Engineer: The target is a bacterial mRNA interferase: MILRGEVWLADLDPHRGSDAAKQRPVVIVSNDGANAAASRLETGVVTVVPVTSNVARVLPFQVALTPPDSGLRRESKAQAEQVRSIDVGRLGSRLGRLSPTALWQVDEALRLHLAL

The starting nanobody, numbered sequentially along its chain, is: EVQLVESGGGLVQAGGSLRLSCVASGITDGDNLMAWYRQPPGNERDWVATIYDDATMYADSVKGRFTVSRDNAKNTLYLQMNSLEPEDTATYYCWDEDNKIWGQGTLVTVSS

Computed backbone of the complex, before any changes:
Amino acid sequence: MILRGEVWLADLDPHRGSDAAKQRPVVIVSNDGANAAASRLETGVVTVVPVTSNVARVLPFQVALTPPDSGLRRESKAQAEQVRSIDVGRLGSRLGRLSPTALWQVDEALRLHLAL
Amino acid sequence: EVQLVESGGGLVQAGGSLRLSCVASGITDGDNLMAWYRQPPGNERDWVATIYDDATMYADSVKGRFTVSRDNAKNTLYLQMNSLEPEDTATYYCWDEDNKIWGQGTLVTVSS
């Protein structure tokens, strides 16, 4: 079961090549009805926001995430500008869940970036 | 300055097992994302397995046979490879996402 606001390890780029470490933590941002449907079908799509531990600069459409707010062991940031869809089969295991405050901040970052 | 050194490669018969190690020298954050890749002879480097915190992921070709793990007290990443097949023959590299560095590689040869 995949829920909005959960943080999962995911494979973001299935292409082979020279780039390393195509796996990243991601925040699930698709609604739970869609998440449930995707899980039942095992071939569906979820929408995610990638997370990185590179927190040297946090832009207005990014969200700083502390370990208590994310369930991750390190300081991180959610990159709402990199929102994307992925096949549900590219999710690995669950790492944690955003606090309600952190998820709201991701919502606001998405609204800012997408002009909603 | 961080360096990664892989070891544990060698020649093994099909069906055998090997355990690779990747030791990080220097100061590292033991919670960073690390991964194993392999480069078969004459081919591009392929992803094998990733570990981040307690979560792991595996390429389809190695699921159920390979296990990635790490020991943060020793700054060491491991790859346990079981039920080895000739197509697993490759140079195996570890990757450290924080520092964007590769190790030097360790050669695994699986003979029939």

Analyst: All structures and binding effects here are model predictions, and experiments might show something different.

Engineer: In the binder's CDR2, Asp54 forms a salt bridge with target Arg73, and Ala55 rests against target Leu9 and Leu95. I only have budget for variants that improve binding. Does Asp54→Leu/Ala55→Leu qualify?

Analyst: It doesn't; predicted binding drops sharply, and no reliable pose emerges. Losing the charge, crowding the small alanine's site, or both could be responsible.

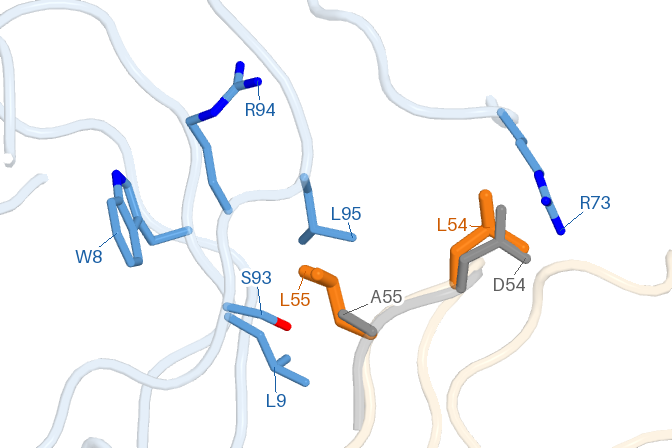
Asp54→Leu/Ala55→Leu laid onto the parent's pose near target Leu9, Arg73 and Leu95, with old side chains gray, new ones orange and target residues blue. These views use one predicted model apiece and draw its polar contacts as dashes; the text follows the consensus of the predictions, so the two can differ.

Engineer: Binder Thr50, also in CDR2, touches and hydrogen-bonds to target Gln23. Is Thr50→Gln a neutral change for binding?

Analyst: No, it's predicted to be very detrimental, leaving the binder's placement uncertain. Glutamine can hydrogen-bond too, but is probably too long for a partner this close.

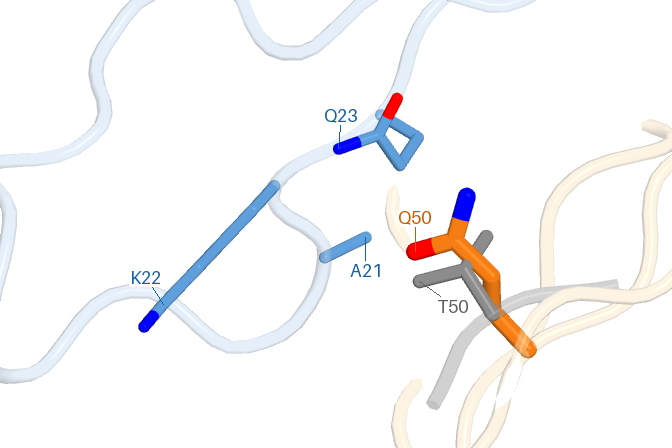
Thr50→Gln beside target Ala21, Lys22 and Gln23.

Engineer: Binder Tyr52 lies against target Leu9 and Pro25, while binder Asp53 touches target Arg73 and hydrogen-bonds to its backbone. Is Tyr52→Phe/Asp53→Pro expected to increase affinity?

Analyst: No; a decrease is expected. Phe52 keeps the ring's contacts and adds target Leu95, which binder Ala55 loses. Pro53 still touches Arg73 but lacks the hydrogen bond, a plausible cost, though the mutations aren't separated.

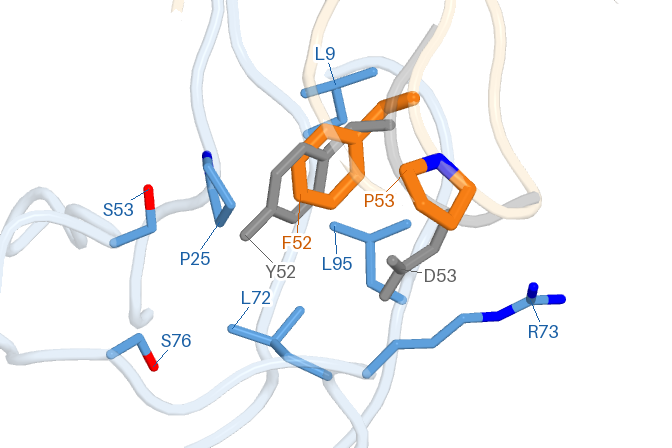
Tyr52→Phe/Asp53→Pro among target Leu9, Pro25, Arg73 and Leu95.

Engineer: Binder Tyr52 and Ala55 share a contact with target Leu9. How does binding shift, if at all, with Tyr52→Phe/Ala55→Ile?

Analyst: It shifts far downward in the prediction, with no dependable pose. Phe52 allowed a pose in the previous variant, so I suspect the branched isoleucine fits poorly.

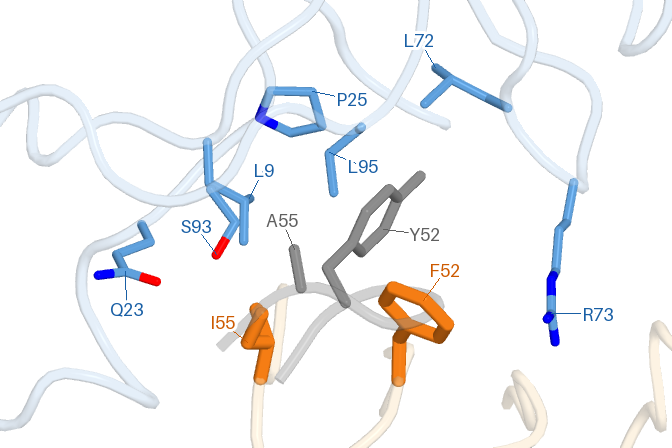
Tyr52→Phe/Ala55→Ile near target Leu9, Pro25 and Leu95.

Engineer: Binder Asp31, in CDR1, touches target Arg73 and Arg74, forming a salt bridge with the former. Binder Thr56 only grazes target Leu9 and Ser93. Does Asp31→Trp/Thr56→Phe earn a place in my budget?

Analyst: It doesn't; predicted binding goes down. Trp31 finds no lasting contact, and Phe56 remains peripheral. Binder Tyr37 and Tyr52 gain contacts, but Asp53 loses its hydrogen bond. The added rings apparently don't make up for the lost polar interactions.

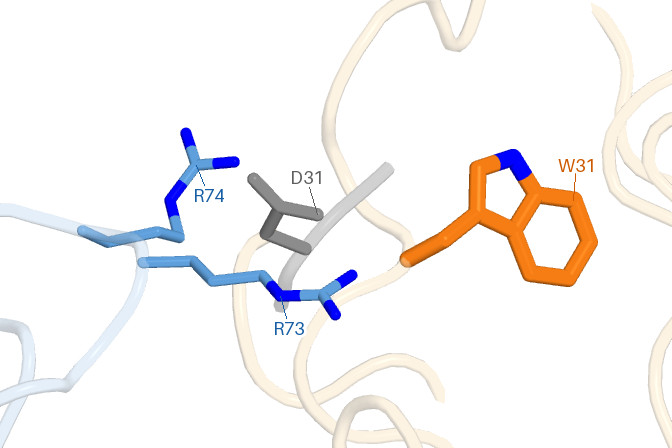
Asp31→Trp beside target Arg73 and Arg74.

Engineer: Binder Asp53 and Asp54 hold target Arg73 by a hydrogen bond and a salt bridge, respectively. Is Asp53→Ala/Asp54→Ser neutral?

Analyst: No, it's modelled as detrimental. Ala53 merely touches Arg73, Ser54 has no steady partner, and binder Ala55 loses target Leu9 and Leu95. These acids may together anchor the loop.

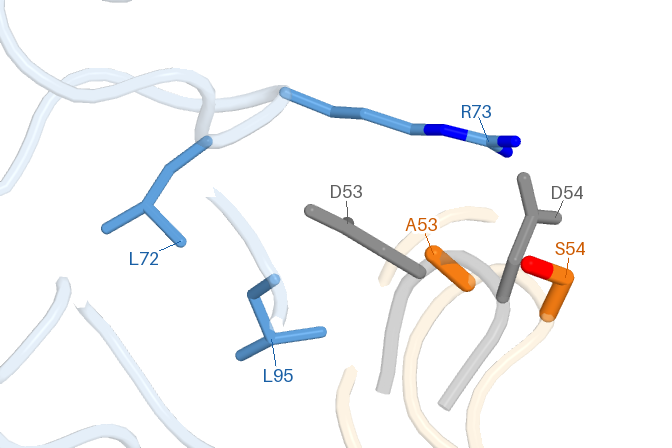
Asp53→Ala/Asp54→Ser near target Leu72, Arg73 and Leu95.

Engineer: Is Thr56→Ser, at that binder position skimming target Leu9 and Ser93, expected to raise affinity?

Analyst: No; essentially no change is expected. Serine is just as peripheral, although binder Trp47 picks up target Ala21. Threonine's methyl group seems to contribute little, and the parent sequence stays.

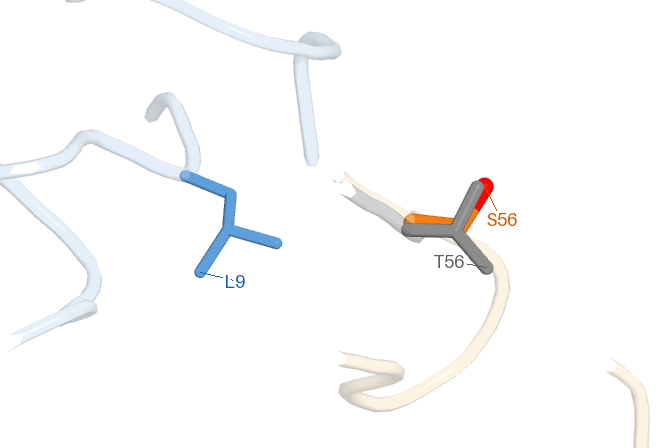
Thr56→Ser beside target Leu9.

Engineer: Binder Leu33, in CDR1, brushes target Ala21, Gln23 and Arg74. Which way, if any, does binding move with Leu33→Phe?

Analyst: Downward, the prediction says. Phe33 presses against target Gln23 and Arg24, but binder Asp29 and Asp31 lose contact with target Arg74, including Asp29's salt bridge. The ring probably gains its contacts by displacing the rest of CDR1.

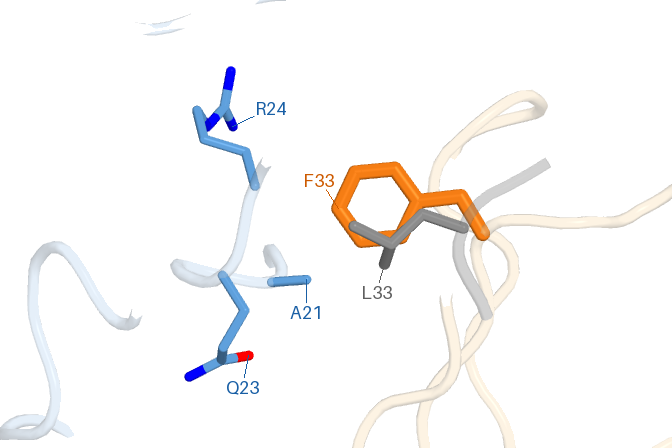
Leu33→Phe near target Ala21, Gln23 and Arg24.

Engineer: Binder Asp53 touches target Arg73 and bonds to its backbone. With a budget only for improvements, does Asp53→Glu qualify?

Analyst: It qualifies; predicted binding goes up. Glu53 keeps the hydrogen bond, adds a salt bridge with Arg73 and touches target Leu72. The extra methylene likely lets the acid reach the arginine's charged end. This becomes the parent sequence.

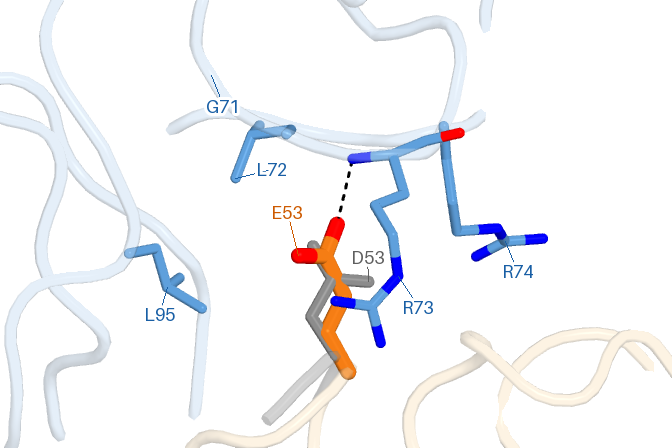
Asp53→Glu among target Leu72, Arg73, Arg74 and Leu95.

Engineer: In the binder's CDR3, Asp98 forms a salt bridge with target Arg74. Is Asp98→Trp neutral for binding?

Analyst: No, it's predicted to hurt. Trp98 lies against Arg74, and binder Glu53 gains target Leu95, but the salt bridge is gone. Aromatic rings can pair well with arginine, yet this site seems to prefer a negative charge.

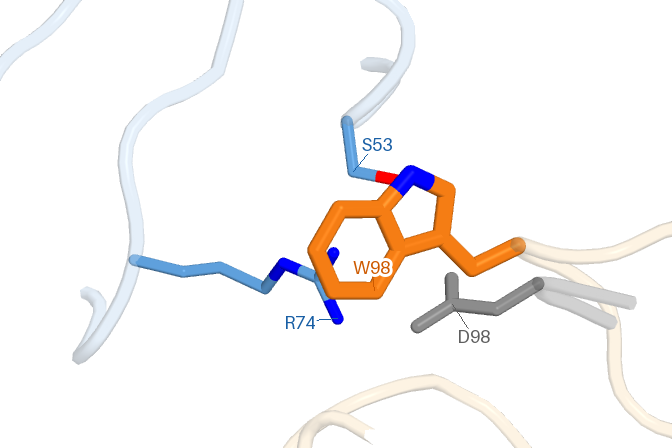
Asp98→Trp beside target Ser53 and Arg74.

Engineer: Binder Tyr52 now touches target Leu9, Pro25, Arg74 and Leu95, and binder Asp54 still pairs with target Arg73. Should Tyr52→Lys/Asp54→Leu increase affinity?

Analyst: No; a large decrease is expected. The pose shifts, Lys52 keeps only Pro25, and Leu54 just grazes target Ser93. Binder Asp31 and Tyr37 also lose their bonds to target Arg73 and Ala21. Adding positive charge and removing an acid near arginines probably hurts, as may losing the ring.

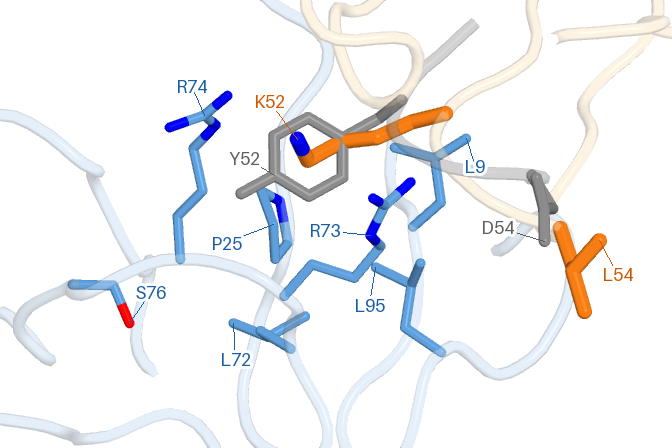
Tyr52→Lys/Asp54→Leu near target Leu9, Pro25, Arg73 and Arg74.

Engineer: Binder Thr50 still hydrogen-bonds to target Gln23. Could you tell me how binding shifts with Thr50→Glu?

Analyst: It shifts steeply downward in the model, and no trustworthy pose remains. Glutamate and glutamine fare alike, which points to length or shape more than charge.

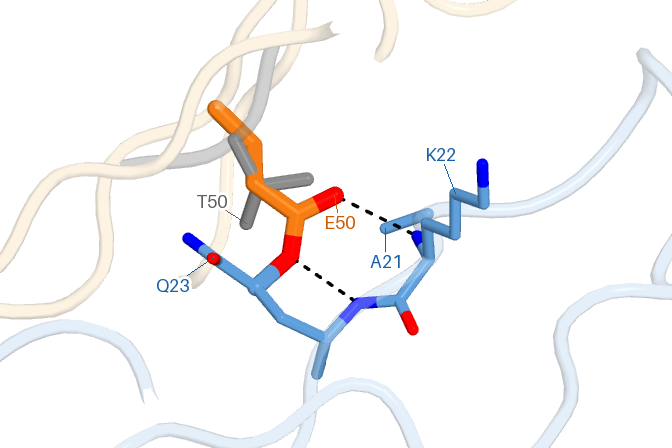
Thr50→Glu beside target Ala21, Lys22 and Gln23.

Engineer: Binder Asp31 contacts target Arg73 and Arg74, with a salt bridge to Arg73, and binder Ala55 meets target Leu9 and Leu95. Is Asp31→Ser/Ala55→Pro worth my budget?

Analyst: It isn't; predicted binding falls heavily, and the binder has no settled position. Serine removes a charge and proline constrains the CDR2 backbone, so either could contribute.

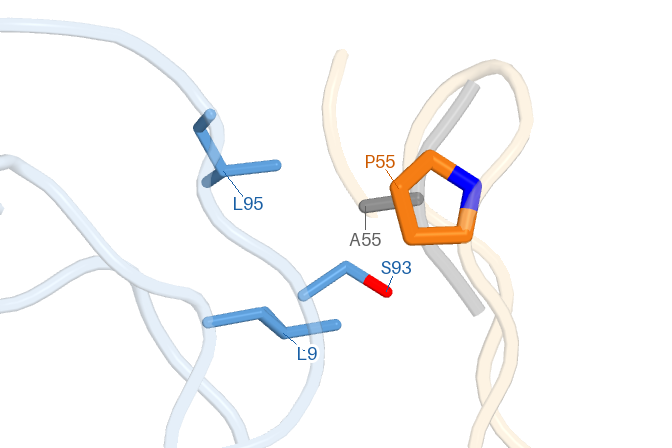
Ala55→Pro near target Leu9, Ser93 and Leu95.

Engineer: Next to binder Asp31 and its salt bridge, Asn32 lightly touches target Arg74. Is Asp31→Asn/Asn32→Ile a neutral change?

Analyst: No, it's computed to be detrimental. Ile32 settles against Arg74, but Asn31 only brushes that residue and lets go of Arg73. Asparagine nearly matches aspartate in shape, so the missing charge is a reasonable suspect, though isoleucine may share the blame.

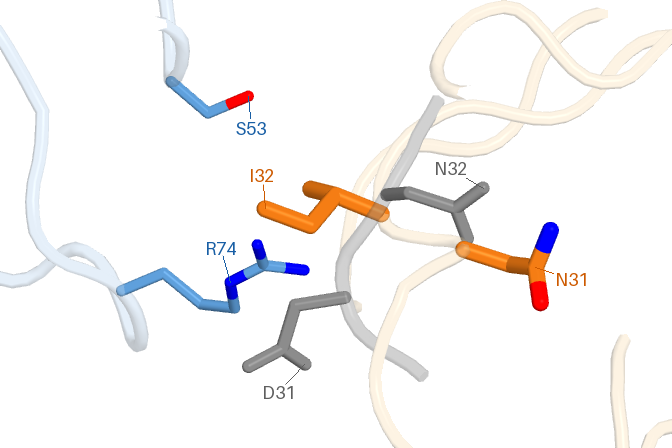
Asp31→Asn/Asn32→Ile near target Ser53 and Arg74, with the old binder laid onto the new pose.

Engineer: Binder Glu97, in CDR3, forms a salt bridge with target Arg24. Is Glu97→Phe expected to increase affinity?

Analyst: No; a large decrease is expected. Phe97 only skims target Ala21, Lys22 and Gln23. Binder Asn32 gains a hydrogen bond to target Arg74, but binder Tyr52 and Trp95 lose target Leu9 and Ala20, respectively. Arg24 probably needs its acidic partner.

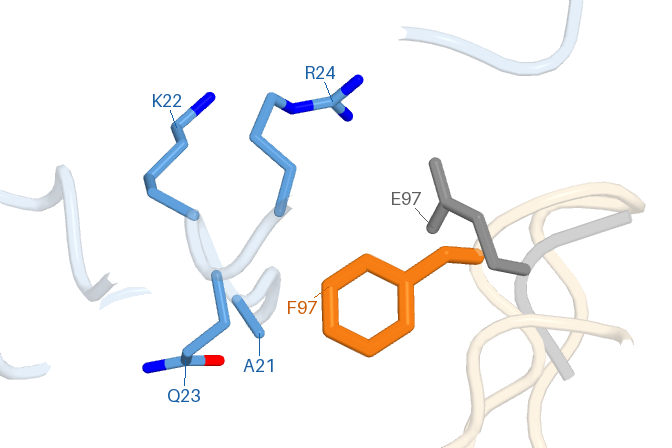
Glu97→Phe near target Ala21, Lys22, Gln23 and Arg24.

Engineer: Binder Lys100 puts a positive charge close to the same target Arg24 that Glu97 pairs with. How does binding shift, if at all, with Glu97→Asp/Lys100→Gly?

Analyst: It shifts upward in the prediction. Asp97 keeps the salt bridge and Gly100 makes no steady contact, while binder Ala55 loses target Leu9 and Leu95. Relief of charge repulsion is a likely reason, though neither mutation appears alone. Both join the parent sequence.

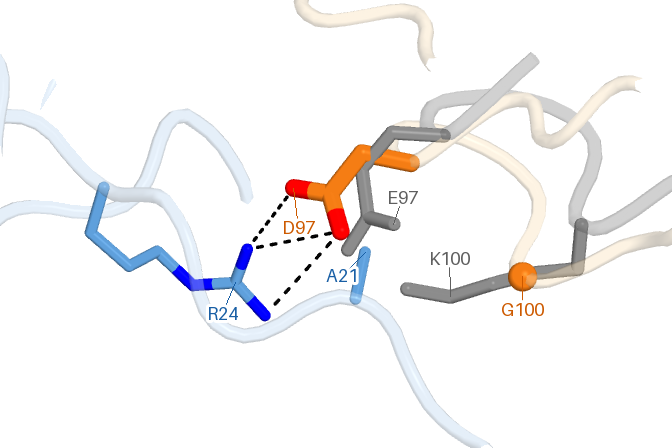
Glu97→Asp/Lys100→Gly beside target Ala21 and Arg24.

Engineer: Binder Leu33 now grazes target Gln23 and Arg24, and binder Met57, in CDR2, lies along target Leu9, Ala10 and Asp11. Does Leu33→Ile/Met57→Val qualify for my budget?

Analyst: It qualifies; predicted binding rises. Ile33 stays peripheral, while Val57 meets target Leu9, Gln23 and Gly92. Binder Tyr52 gains a hydrogen bond to target Arg74, Glu53 reaches target Leu95, and Ala55 regains Leu9. Binder Asp29 stops packing against Arg74, and Asp98 loses a hydrogen bond to target Ser53. The compact, branched pair may seat CDR2 better, and both mutations enter the parent sequence.

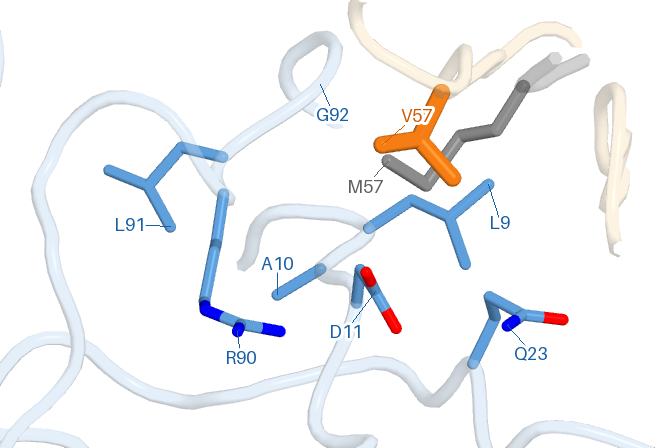
Met57→Val among target Leu9, Asp11, Gln23 and Gly92.

Engineer: Binder Thr56 now hydrogen-bonds to target Ser93 through its backbone. Is Thr56→Pro neutral?

Analyst: No, it's predicted to be highly detrimental, with no credible pose. Proline lacks the amide hydrogen and restricts the backbone, so it probably breaks that pairing. This fits serine being tolerated earlier.

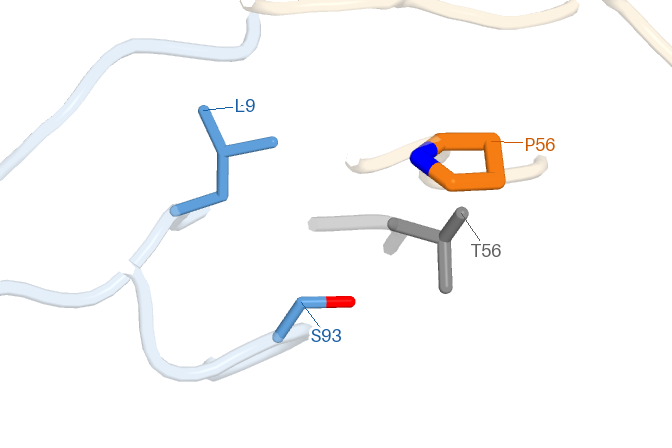
Thr56→Pro beside target Leu9 and Ser93.

Engineer: Binder Glu53 touches target Leu72 and Leu95 and holds Arg73 by a salt bridge and a hydrogen bond. Binder Ala55 nestles against target Leu9, Ser93 and Leu95. Is Glu53→Trp/Ala55→Gln expected to increase affinity?

Analyst: No; a large decrease is expected, and the pose becomes unreliable. The variant removes a well-placed acid and adds bulk at both sites, any of which could disturb the loop.

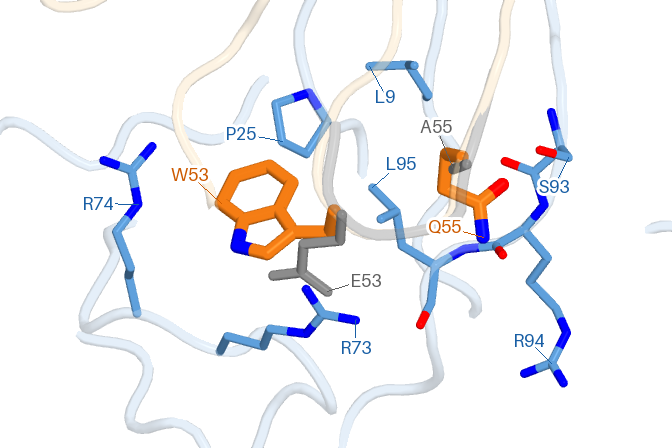
Glu53→Trp/Ala55→Gln laid onto the parent's pose near target Leu9, Arg73, Ser93 and Leu95.

Engineer: Which design comes out best overall?

Analyst: The one carrying Leu33→Ile/Asp53→Glu/Met57→Val/Glu97→Asp/Lys100→Gly, which has a confidently modelled interface and is predicted to bind far better than the start: EVQLVESGGGLVQAGGSLRLSCVASGITDGDNIMAWYRQPPGNERDWVATIYEDATVYADSVKGRFTVSRDNAKNTLYLQMNSLEPEDTATYYCWDDDNGIWGQGTLVTVSS

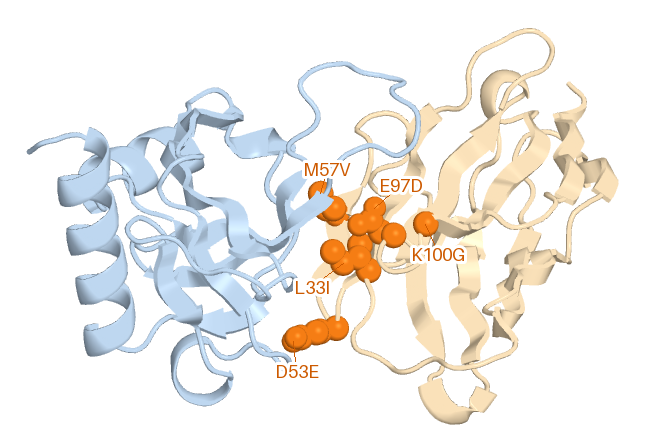
The whole final complex, with the target pale blue, the binder pale orange and side chains that differ from the start as orange spheres.

Engineer: What does this target want from a binder?

Analyst: The predictions favor acids facing its arginines: binder Glu53 and Asp54 at target Arg73, Asp98 at Arg74, and Asp97 at Arg24, preferably without a lysine nearby. They also favor keeping binder Asp31 against Arg73 and Arg74, although it ends without its salt bridge.

On the hydrophobic patch of target Leu9, Pro25 and Leu95, they favor an aromatic ring at binder position 52, with compact Ala55 and Val57 alongside. Every variant replacing Ala55 loses its pose, though each carries another mutation too. Binder Thr50 suits target Gln23, and position 56 seems to need a backbone free to bond with target Ser93. Framework residues Tyr37 and Trp47, never varied here, hold target Ala21 and Gln23.

The changes to avoid are trading those acids for uncharged residues, lengthening position 50, enlarging position 55, and placing phenylalanine at 33 or proline at 56. Modest changes that keep the charge pairs and backbone hydrogen bonds fare best in these predictions.